# Designing an antibody Fv against a DUF3052 protein

The target is a DUF3052 domain-containing protein from Streptomyces longisporoflavus.

Target sequence: MSETARQASSGRDLAERLGFEPSQTVLVFGRGGECDQALRASIEEVTGAEVVNEEYADAVDVVLLWWRRDDGDLRDTLTRAKESLADGGRIWLLTPKVEHDGYVDPSEINDSGQAAGLGQTSSITLTRNWLAACLQPPAVM

Starting Fv, with each chain numbered sequentially: VH: QVQLQQSGAELVRPGTSVKVSCKASGYNFSKFAIEWIKQRPGQGLEWIGVIYPGDGSTNYNEKFRVKATLTADKSSSTAYMQLSSLTSDDSAVYFCARAPFMYWGQGTLVTVSA VL: DIVMTQAAPSVPVTPGESVSISCRSSKSLLSDLGINYLFWFLQRPGQSPQVLIYRASKRFSGVPDRFSGSGSGTAFTLRISRVEAEDVGVYYCMQDLELPFTFGSGTRLEIK

Predicted complex (target, then binder):
């Protein structure tokens, strides 16, 4: 991600909106949207680490999951994403806004998350085209 | 247990080059960037640049673009900084740090003496 | 380049009391999203710098809560309450808004 090393300030908004912190490790699932490279660069500037792909063997702090309604079974994908999380980790599920193809109904996000053992803790508008929902396992207690 | 261990002090003559090493352990070296920082005796800190060991990409403070060359060897989990055409102004302690500045090496003193 | 100014080169303090260290930047460090891109470091004698505060006010893991950061835009303050002997050293601010990252000149904390 050579271009991310040259950007320090305005490139960090996307990672800021998603609450990334220094030293967090991040795994990306799914086919990214048009802002995928900007988001990866933003994350790298905040965390200091390159984002990793599904072949990464170690647990990560955050999974970014790009998802559109027709991408298959959300429950199964969330279950697989959850397996990659370290304790206290979270999933950011990135879905198109309602006016775009592939929009995912909020009730489907909630239902699929619950079925995968995840609770939705927040939802934000990430860009003009994308929503982000934060999903987390219950506290380990 | 992230650790960055730097090479030992260097005493070198003007006009020569020196290469400082920074060996990383306790994490996946290829996935985290390494920053380099200069501290002159009795003075503050200056950011030199950063290297991403995964693809070798770098970004330099313009002040150091000609002076410093950053490299990394993934197989040894070691980052390097070479300083060229040394002058007395290059006498300093040099630090490596894992980006963004959360874990620091112990520093390497470079003394340029005629 | 953004100039970081720490006007006081040293600050004396009596153990157990509080002290504040100031830092100013030549350009606002506040993003459109309300984030200030400012670090505070402590360098104890003979040691490398260690991070205390990032984003002007967030404490790094393991840093005691007697260290707090405040301020916004171009003016920032590090406050140390109930100062202990181990807090002796030089405190640096640094901006990470834009390249090249730049440090203040440092403020030495001295026990009197």
């Amino acid at each position: 991600m050579s271009e991310t090393a040259r950007q320090a300030s305005s490139g960090r908004d996307l990672a800021e909106r998603l609450g990334f912190e220094p030293s967090q490790t991040v795994l990306v699932f799914g086919r990214g949207g048009e802002c995928d490279q900007a988001l990866r660069a933003s994350i790298e500037e905040v965390t200091g680490a390159e984002v990793v792909n599904e072949e990464y063997a170690d647990a990560v702090d955050v999974v970014l999951l790009w998802w559109r309604r027709d991408d298959g079974d959300l429950r199964d994908t969330l279950t697989r994403a959850k397996e990659s999380l370290a304790d206290g980790g979270r999933i950011w599920l990135l879905t198109p806004k309602v006016e775009h193809d592939g929009y995912v109904d909020p009730s489907e996000i909630n239902d699929s998350g619950q079925a995968a053992g995840l609770g939705q803790t927040s939802s934000i508008t990430l860009t003009r085209n994308w929503l982000a929902a934060c999903l987390q396992p219950p506290a380990v207690m | 247990q992230v650790q960055l261990q730097q090479s030992g002090a260097e005493l070198v003559r003007p006009g020569t080059s020196v290469k400082v090493s920074c060996k990383a352990s306790g994490y996946n070296f290829s996935k985290f960037a390494i920053e380099w920082i200069k501290q002159r005796p009795g003075q503050g800190l200056e950011w030199i640049g950063v290297i991403y060991p995964g693809d070798g990409s770098t970004n330099y403070n313009e002040k150091f673009r000609v002076k410093a060359t950053l490299t990394a060897d993934k197989s040894s989990s070691t980052a390097y900084m070479q300083l060229s055409s040394l002058t007395s102004d290059d006498s300093a302690v040099y630090f490596c740090a894992r980006a963004p500045f959360m874990y620091w090496g112990q520093g390497t003193l470079v003394t340029v003496s005629a | 380049d953004i100039v970081m100014t720490q006007a006081a080169p040293s600050v004396p303090v009596t153990p157990g009391e509080s002290v504040s260290i100031s830092c100013r930047s030549s350009k606002s460090l506040l993003s459109d999203l309300g984030i200030n891109y400012l670090f505070w470091f402590l360098q104890r004698p003979g040691q490398s710098p260690q991070v205390l505060i990032y984003r002007a006010s967030k404490r790094f893991s393991g840093v005691p809560d007697r260290f707090s950061g405040s301020g916004s835009g171009t003016a920032f303050t590090l406050r140390i309450s109930r100062v202990e002997a181990e807090d002796v050293g030089v405190y640096y601010c640094m901006q990470d808004l834009e390249l090249p990252f730049t440090f203040g000149s440092g403020t030495r904390l001295e026990i009197k």

All structures and binding outcomes here are computed rather than measured.

## CDR-L1, CDR-L2 and the heavy-chain loops

Is the predicted effect of changing light lysine 58 to phenylalanine on affinity positive, negative, or null?

Result: Strongly negative. Light Lys58, in CDR-L2, forms a salt bridge with Glu21 in a target loop. Phenylalanine has no charge to offer that carboxylate, and the variant cannot be placed reliably on the target. The lost charge pair is a likely cause, although the ring may also fit poorly. The starting design remains the reference, the design each variant is built on and compared with.

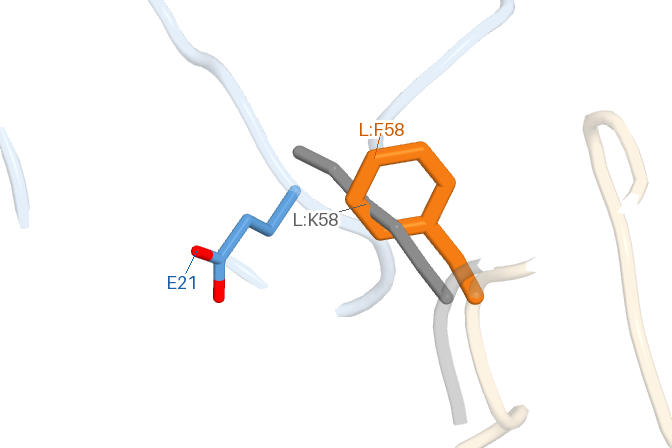
Light lysine 58 to phenylalanine beside target Glu21, with the old side chain gray, the new one orange and the target residue blue. Throughout, dashed lines are the polar contacts of just the one model drawn; the description keeps to bonds found in a majority of the models.

Are heavy alanine 33 to glutamine and heavy proline 100 to methionine, made together, favourable or unfavourable for predicted binding?

Result: Favourable. Heavy Ala33 in CDR-H1 shares a backbone hydrogen bond with target Gly48, and heavy Pro100 in CDR-H3 rests against target Pro22. With the longer side chains the Fv shifts, leaving heavy Gln33 just grazing target Glu45 and heavy Met100 grazing target Arg12 and Glu45.

Heavy Lys31 trades its backbone bond with target Glu50 for a salt bridge with target Glu44, and heavy Phe32 gains packing against target Glu44 and Gly48. Light Leu33 leaves target Asp13, and light Leu97 loses a backbone hydrogen bond to target Arg12. This mixed exchange gives no clear reason for the gain, and neither substitution can be credited alone. Both enter the reference.

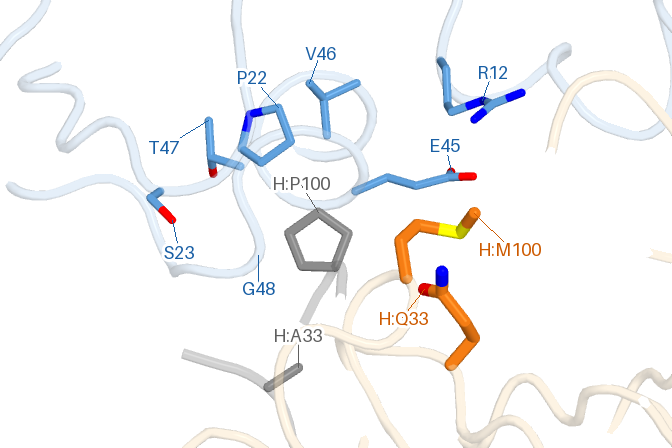
Heavy proline 100 to methionine and heavy alanine 33 to glutamine, with target Arg12, Pro22, Ser23 and Glu45 through Gly48.

If light aspartate 32 is changed to leucine, is the Fv expected to lose its grip on the target?

Result: Yes, its predicted grip loosens sharply. Light Asp32 in CDR-L1 has no lasting contact with the target, yet the variant finds no dependable binding position, so direct contacts do not explain the loss. The aspartate may help shape the loop that presents light Leu33 and Ile35 to the target. It stays in the reference.

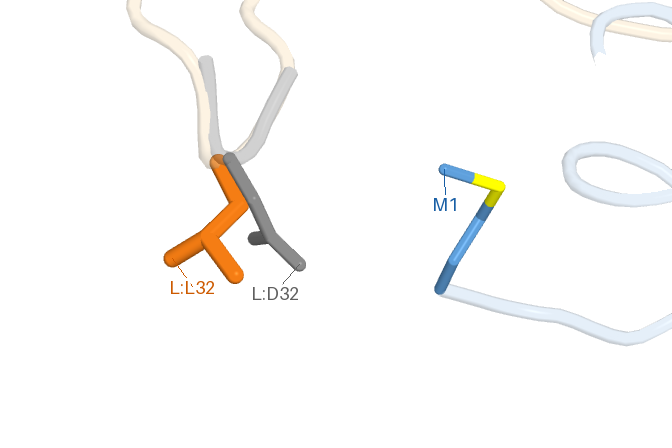
Light aspartate 32 to leucine, overlaid on the earlier design's pose, with target Met1.

Does changing heavy tyrosine 103 to glycine have a positive, negative, or null effect on computed affinity?

Result: Positive. Neither residue at this CDR-H3 position keeps contact with the target, but the Fv shifts again. Heavy Lys31 recovers its backbone bond with target Glu50, adds a salt bridge to it and packs against target Val52. Its bridge to target Glu44 goes, as does the packing of heavy Phe32 against target Glu44 and Gly48. The benefit seems indirect: removing a large ring and freeing the backbone may let the loops settle differently. Heavy Gly103 is carried forward.

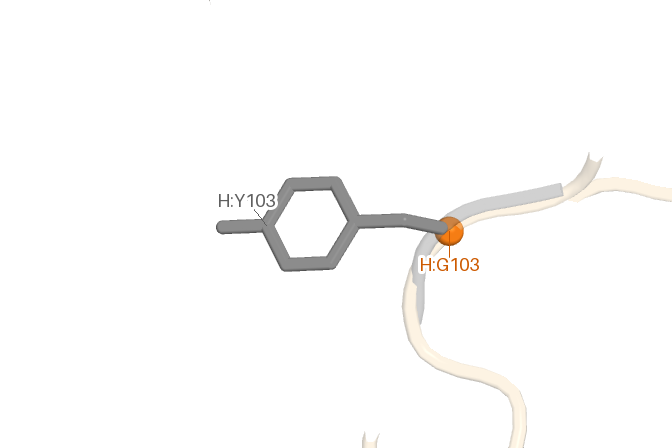
Heavy tyrosine 103 to glycine, with the old binder overlaid on the new pose and no target residue near enough to draw.

## CDR-H1, CDR-H2 and the interface rim

Is heavy asparagine 28 to tyrosine, paired with light glutamate 98 to aspartate, favourable or unfavourable for modelled binding?

Result: Neither; the pair looks neutral. Heavy Asn28 in CDR-H1 only brushes target Tyr56, whereas tyrosine lies against it. Light position 98 in CDR-L3 keeps its negative charge and has no stable target contact in either form. The added aromatic contact brings no evident benefit in this pairing, and neither substitution is kept.

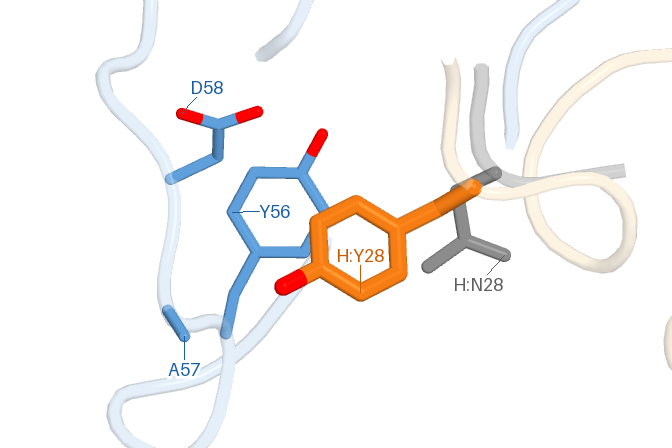
Heavy asparagine 28 to tyrosine, with target Tyr56, Ala57 and Asp58.

If heavy threonine 58 is changed to arginine, does the Fv lose grip?

Result: No, its predicted grip stays about the same. Heavy Thr58 in CDR-H2 makes no persistent contact, and the longer arginine only skims target Thr4. The new charge gains no acidic partner on the target, which may be why it adds little. The reference keeps threonine.

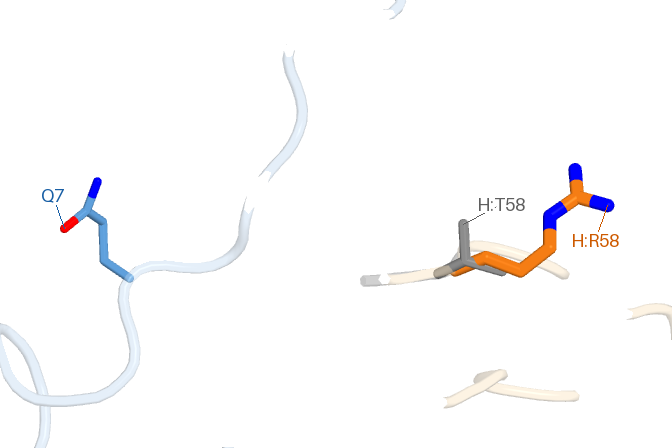
Heavy threonine 58 to arginine, with target Gln7.

Is the effect of heavy lysine 31 to isoleucine on predicted affinity positive, negative, or null?

Result: Positive. Heavy Lys31 in CDR-H1 packs against target Glu50 and Val52, holding the glutamate by both a salt bridge and a backbone hydrogen bond. Isoleucine gives up the bridge, keeps the backbone bond and nestles against target Val52 and Tyr56. Packing against target Ser23 also passes from heavy Met102 to heavy Phe32.

A branched hydrocarbon plausibly suits this valine and tyrosine patch better than a flexible, charged chain, since a salt bridge must repay the cost of stripping water from both charges. Heavy Ile31 joins the reference.

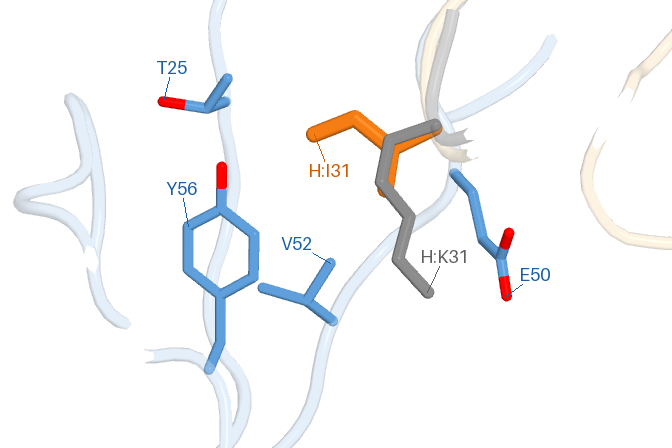
Heavy lysine 31 to isoleucine, with target Thr25, Glu50, Val52 and Tyr56.

Is heavy asparagine 28 to threonine favourable or unfavourable for computed binding?

Result: Neither; it appears neutral. Where asparagine makes glancing contact with target Tyr56, threonine packs against it and forms hydrogen bonds to both target Tyr56 and Asp58. These bonds may simply replace ones the same groups make with water. The reference is unchanged.

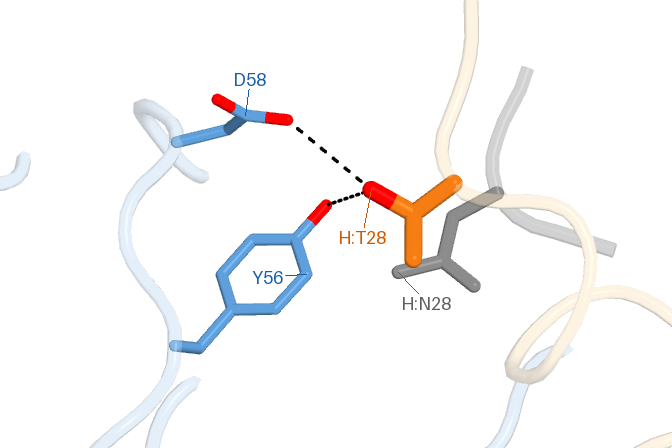
Heavy asparagine 28 to threonine, with target Tyr56 and Asp58.

## Around CDR-L3

With light phenylalanine 101 changed to tyrosine, does the hold on the target weaken?

Result: No, the modelled hold is much the same. Neither ring at this CDR-L3 position consistently touches the target. Elsewhere, heavy Asp55 gains a salt bridge with target Arg6, heavy Ser57 packs against that arginine, and heavy Thr58 forms a backbone bond with target Thr4. These contacts lie near the start of the target chain, which may be too mobile to reward them. Phenylalanine stays.

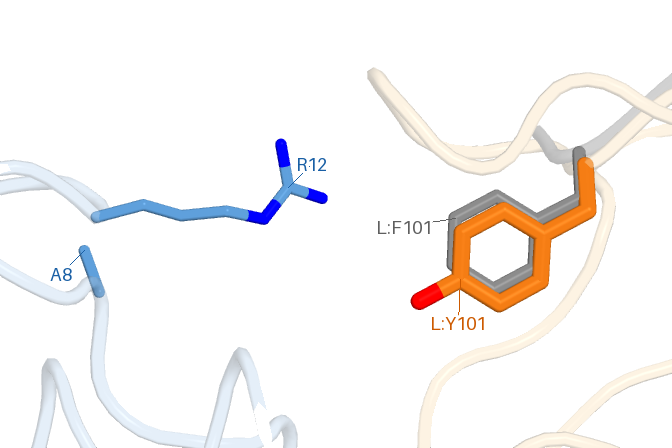
Light phenylalanine 101 to tyrosine, with target Ala8 and Arg12.

Is the combined effect of heavy glycine 103 to tyrosine and light leucine 97 to glutamate on predicted affinity positive, negative, or null?

Result: Strongly negative. In the reference, heavy Gly103 has no regular target contact, and light Leu97 in CDR-L3 lightly touches target Ser9 and Arg12. The variant yields no trustworthy bound arrangement. Restoring tyrosine undoes an earlier gain, but previous designs dock with that tyrosine, so the glutamate may contribute too, despite the nearby arginine. Their shares cannot be separated, and both are discarded.

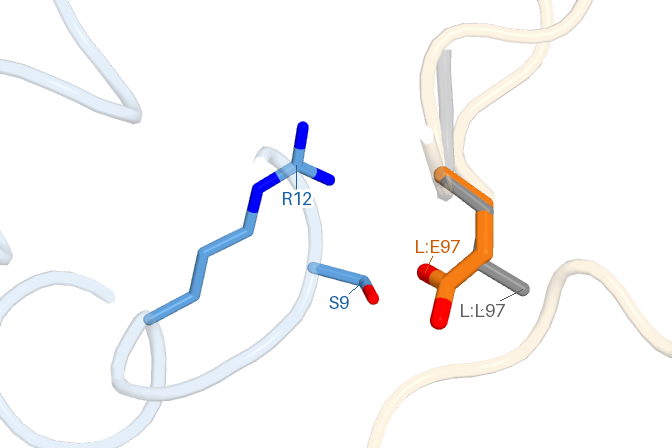
Light leucine 97 to glutamate, overlaid on the earlier design's pose, with target Ser9 and Arg12.

Is light glutamate 98 to tyrosine expected to be favourable or unfavourable for binding?

Result: Neither; the prediction is about level. In the current reference, light Glu98 brushes target Ser9, while tyrosine leans against target Gln7. Covering a polar residue probably offers the ring little hydrophobic benefit. The substitution is not adopted.

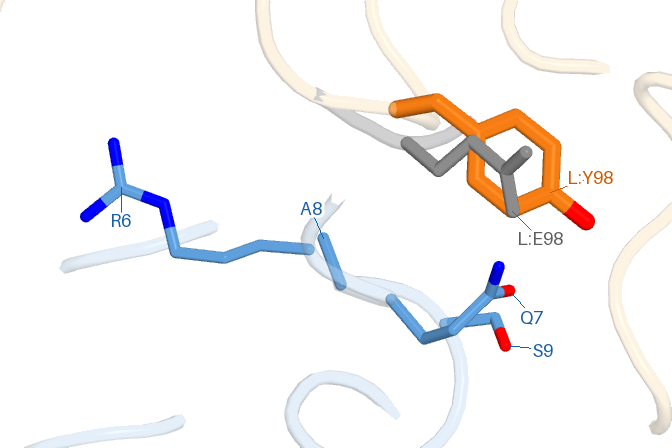
Light glutamate 98 to tyrosine, with target Arg6, Gln7, Ala8 and Ser9.

## Side chains facing target Glu21, Glu16 and Tyr56

If light tyrosine 54 is changed to leucine, does the Fv lose grip?

Result: No, its computed grip holds about steady. Light Tyr54, a framework residue, hydrogen bonds to target Glu21 and packs against target Glu21 and Pro22. Leucine retains only the proline contact. Meanwhile light Lys58 gains packing against target Glu21 and heavy Met102 against target Ser23, while heavy Met100 loses target Gly48. The hydroxyl seems dispensable, perhaps because light Lys58 still engages the glutamate. The reference retains tyrosine.

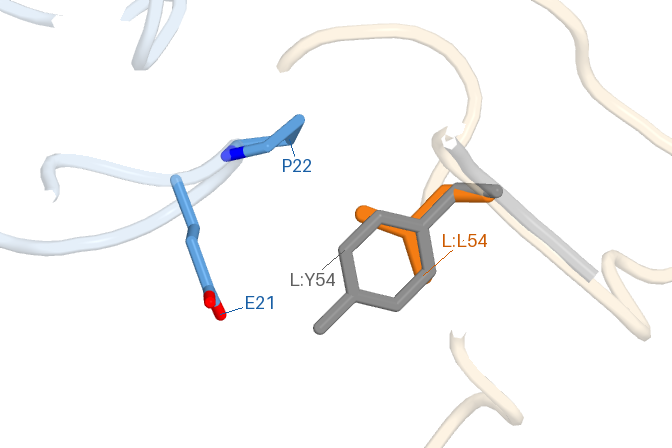
Light tyrosine 54 to leucine, with target Glu21 and Pro22.

Is the effect of light isoleucine 35 to valine on modelled affinity positive, negative, or null?

Result: Essentially null. Both branched side chains at this CDR-L1 position rest against Glu16 in a target helix, so the extra carbon of isoleucine appears unnecessary for that contact. Light Ile35 remains.

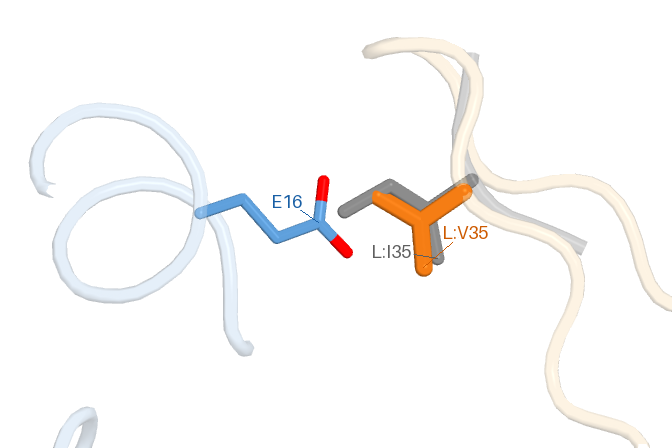
Light isoleucine 35 to valine, with target Glu16.

Is heavy asparagine 28 to valine favourable or unfavourable for predicted binding?

Result: Neither; it looks neutral. Valine turns a faint touch on target Tyr56 into packing, and heavy Met102 gains contact with target Ser23. As with tyrosine and threonine here, closer contact brings no clear gain, suggesting a tolerant edge position. Asparagine stays.

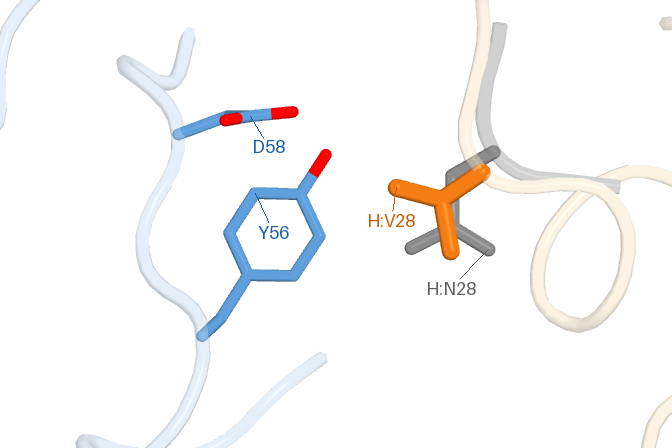
Heavy asparagine 28 to valine, with target Tyr56 and Asp58.

## The whole interface

The best design combines heavy lysine 31 to isoleucine, alanine 33 to glutamine, proline 100 to methionine and tyrosine 103 to glycine with an unchanged light chain. It is predicted to bind far better than the starting Fv, and its interface is modelled with confidence.

Final sequence: VH: QVQLQQSGAELVRPGTSVKVSCKASGYNFSIFQIEWIKQRPGQGLEWIGVIYPGDGSTNYNEKFRVKATLTADKSSSTAYMQLSSLTSDDSAVYFCARAMFMGWGQGTLVTVSA VL: DIVMTQAAPSVPVTPGESVSISCRSSKSLLSDLGINYLFWFLQRPGQSPQVLIYRASKRFSGVPDRFSGSGSGTAFTLRISRVEAEDVGVYYCMQDLELPFTFGSGTRLEIK

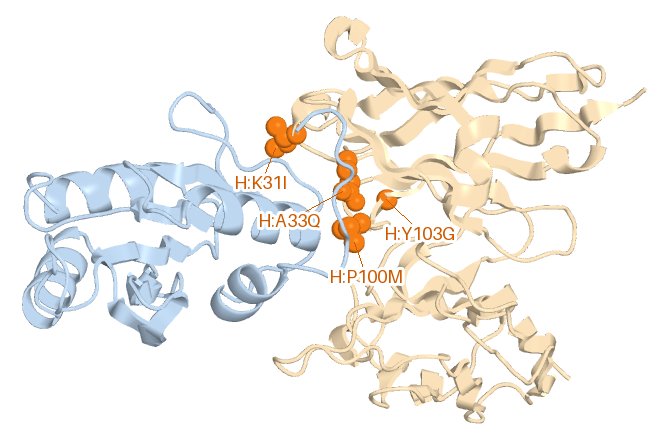
The final complex, with the target pale blue, the binder pale orange and side chains that differ from the start as orange spheres.

What does this target want from a binder?

On the heavy chain, the predictions favour nonpolar packing around backbone hydrogen bonds. Heavy Ile31 bonds to the backbone of target Glu50 while covering target Val52 and Tyr56, and the heavy Phe32 ring lies against target Ser23, Thr25 and Ala49. In the final pose, heavy Gln33 makes the backbone bond to target Gly48, and heavy Met100 and Met102 meet target Pro22. Heavy Gln33 and Met100 are supported only as a pair. At heavy 103, glycine is preferred to tyrosine, apparently through an indirect effect.

On the light chain, the predictions favour polar partners for the target's charges: positive light Lys58 for target Glu21, the hydroxyl-bearing light Ser31 and Tyr37 for target Glu16, and a backbone hydrogen bond linking light Asp96 to target Arg12. Leucine at light 54 and valine at light 35 are tolerated.

The predictions argue against phenylalanine at light 58, leucine at light 32, and glutamate at light 97 together with tyrosine at heavy 103. Extra contacts from heavy 28, or with the start of the target chain, offer little predicted benefit.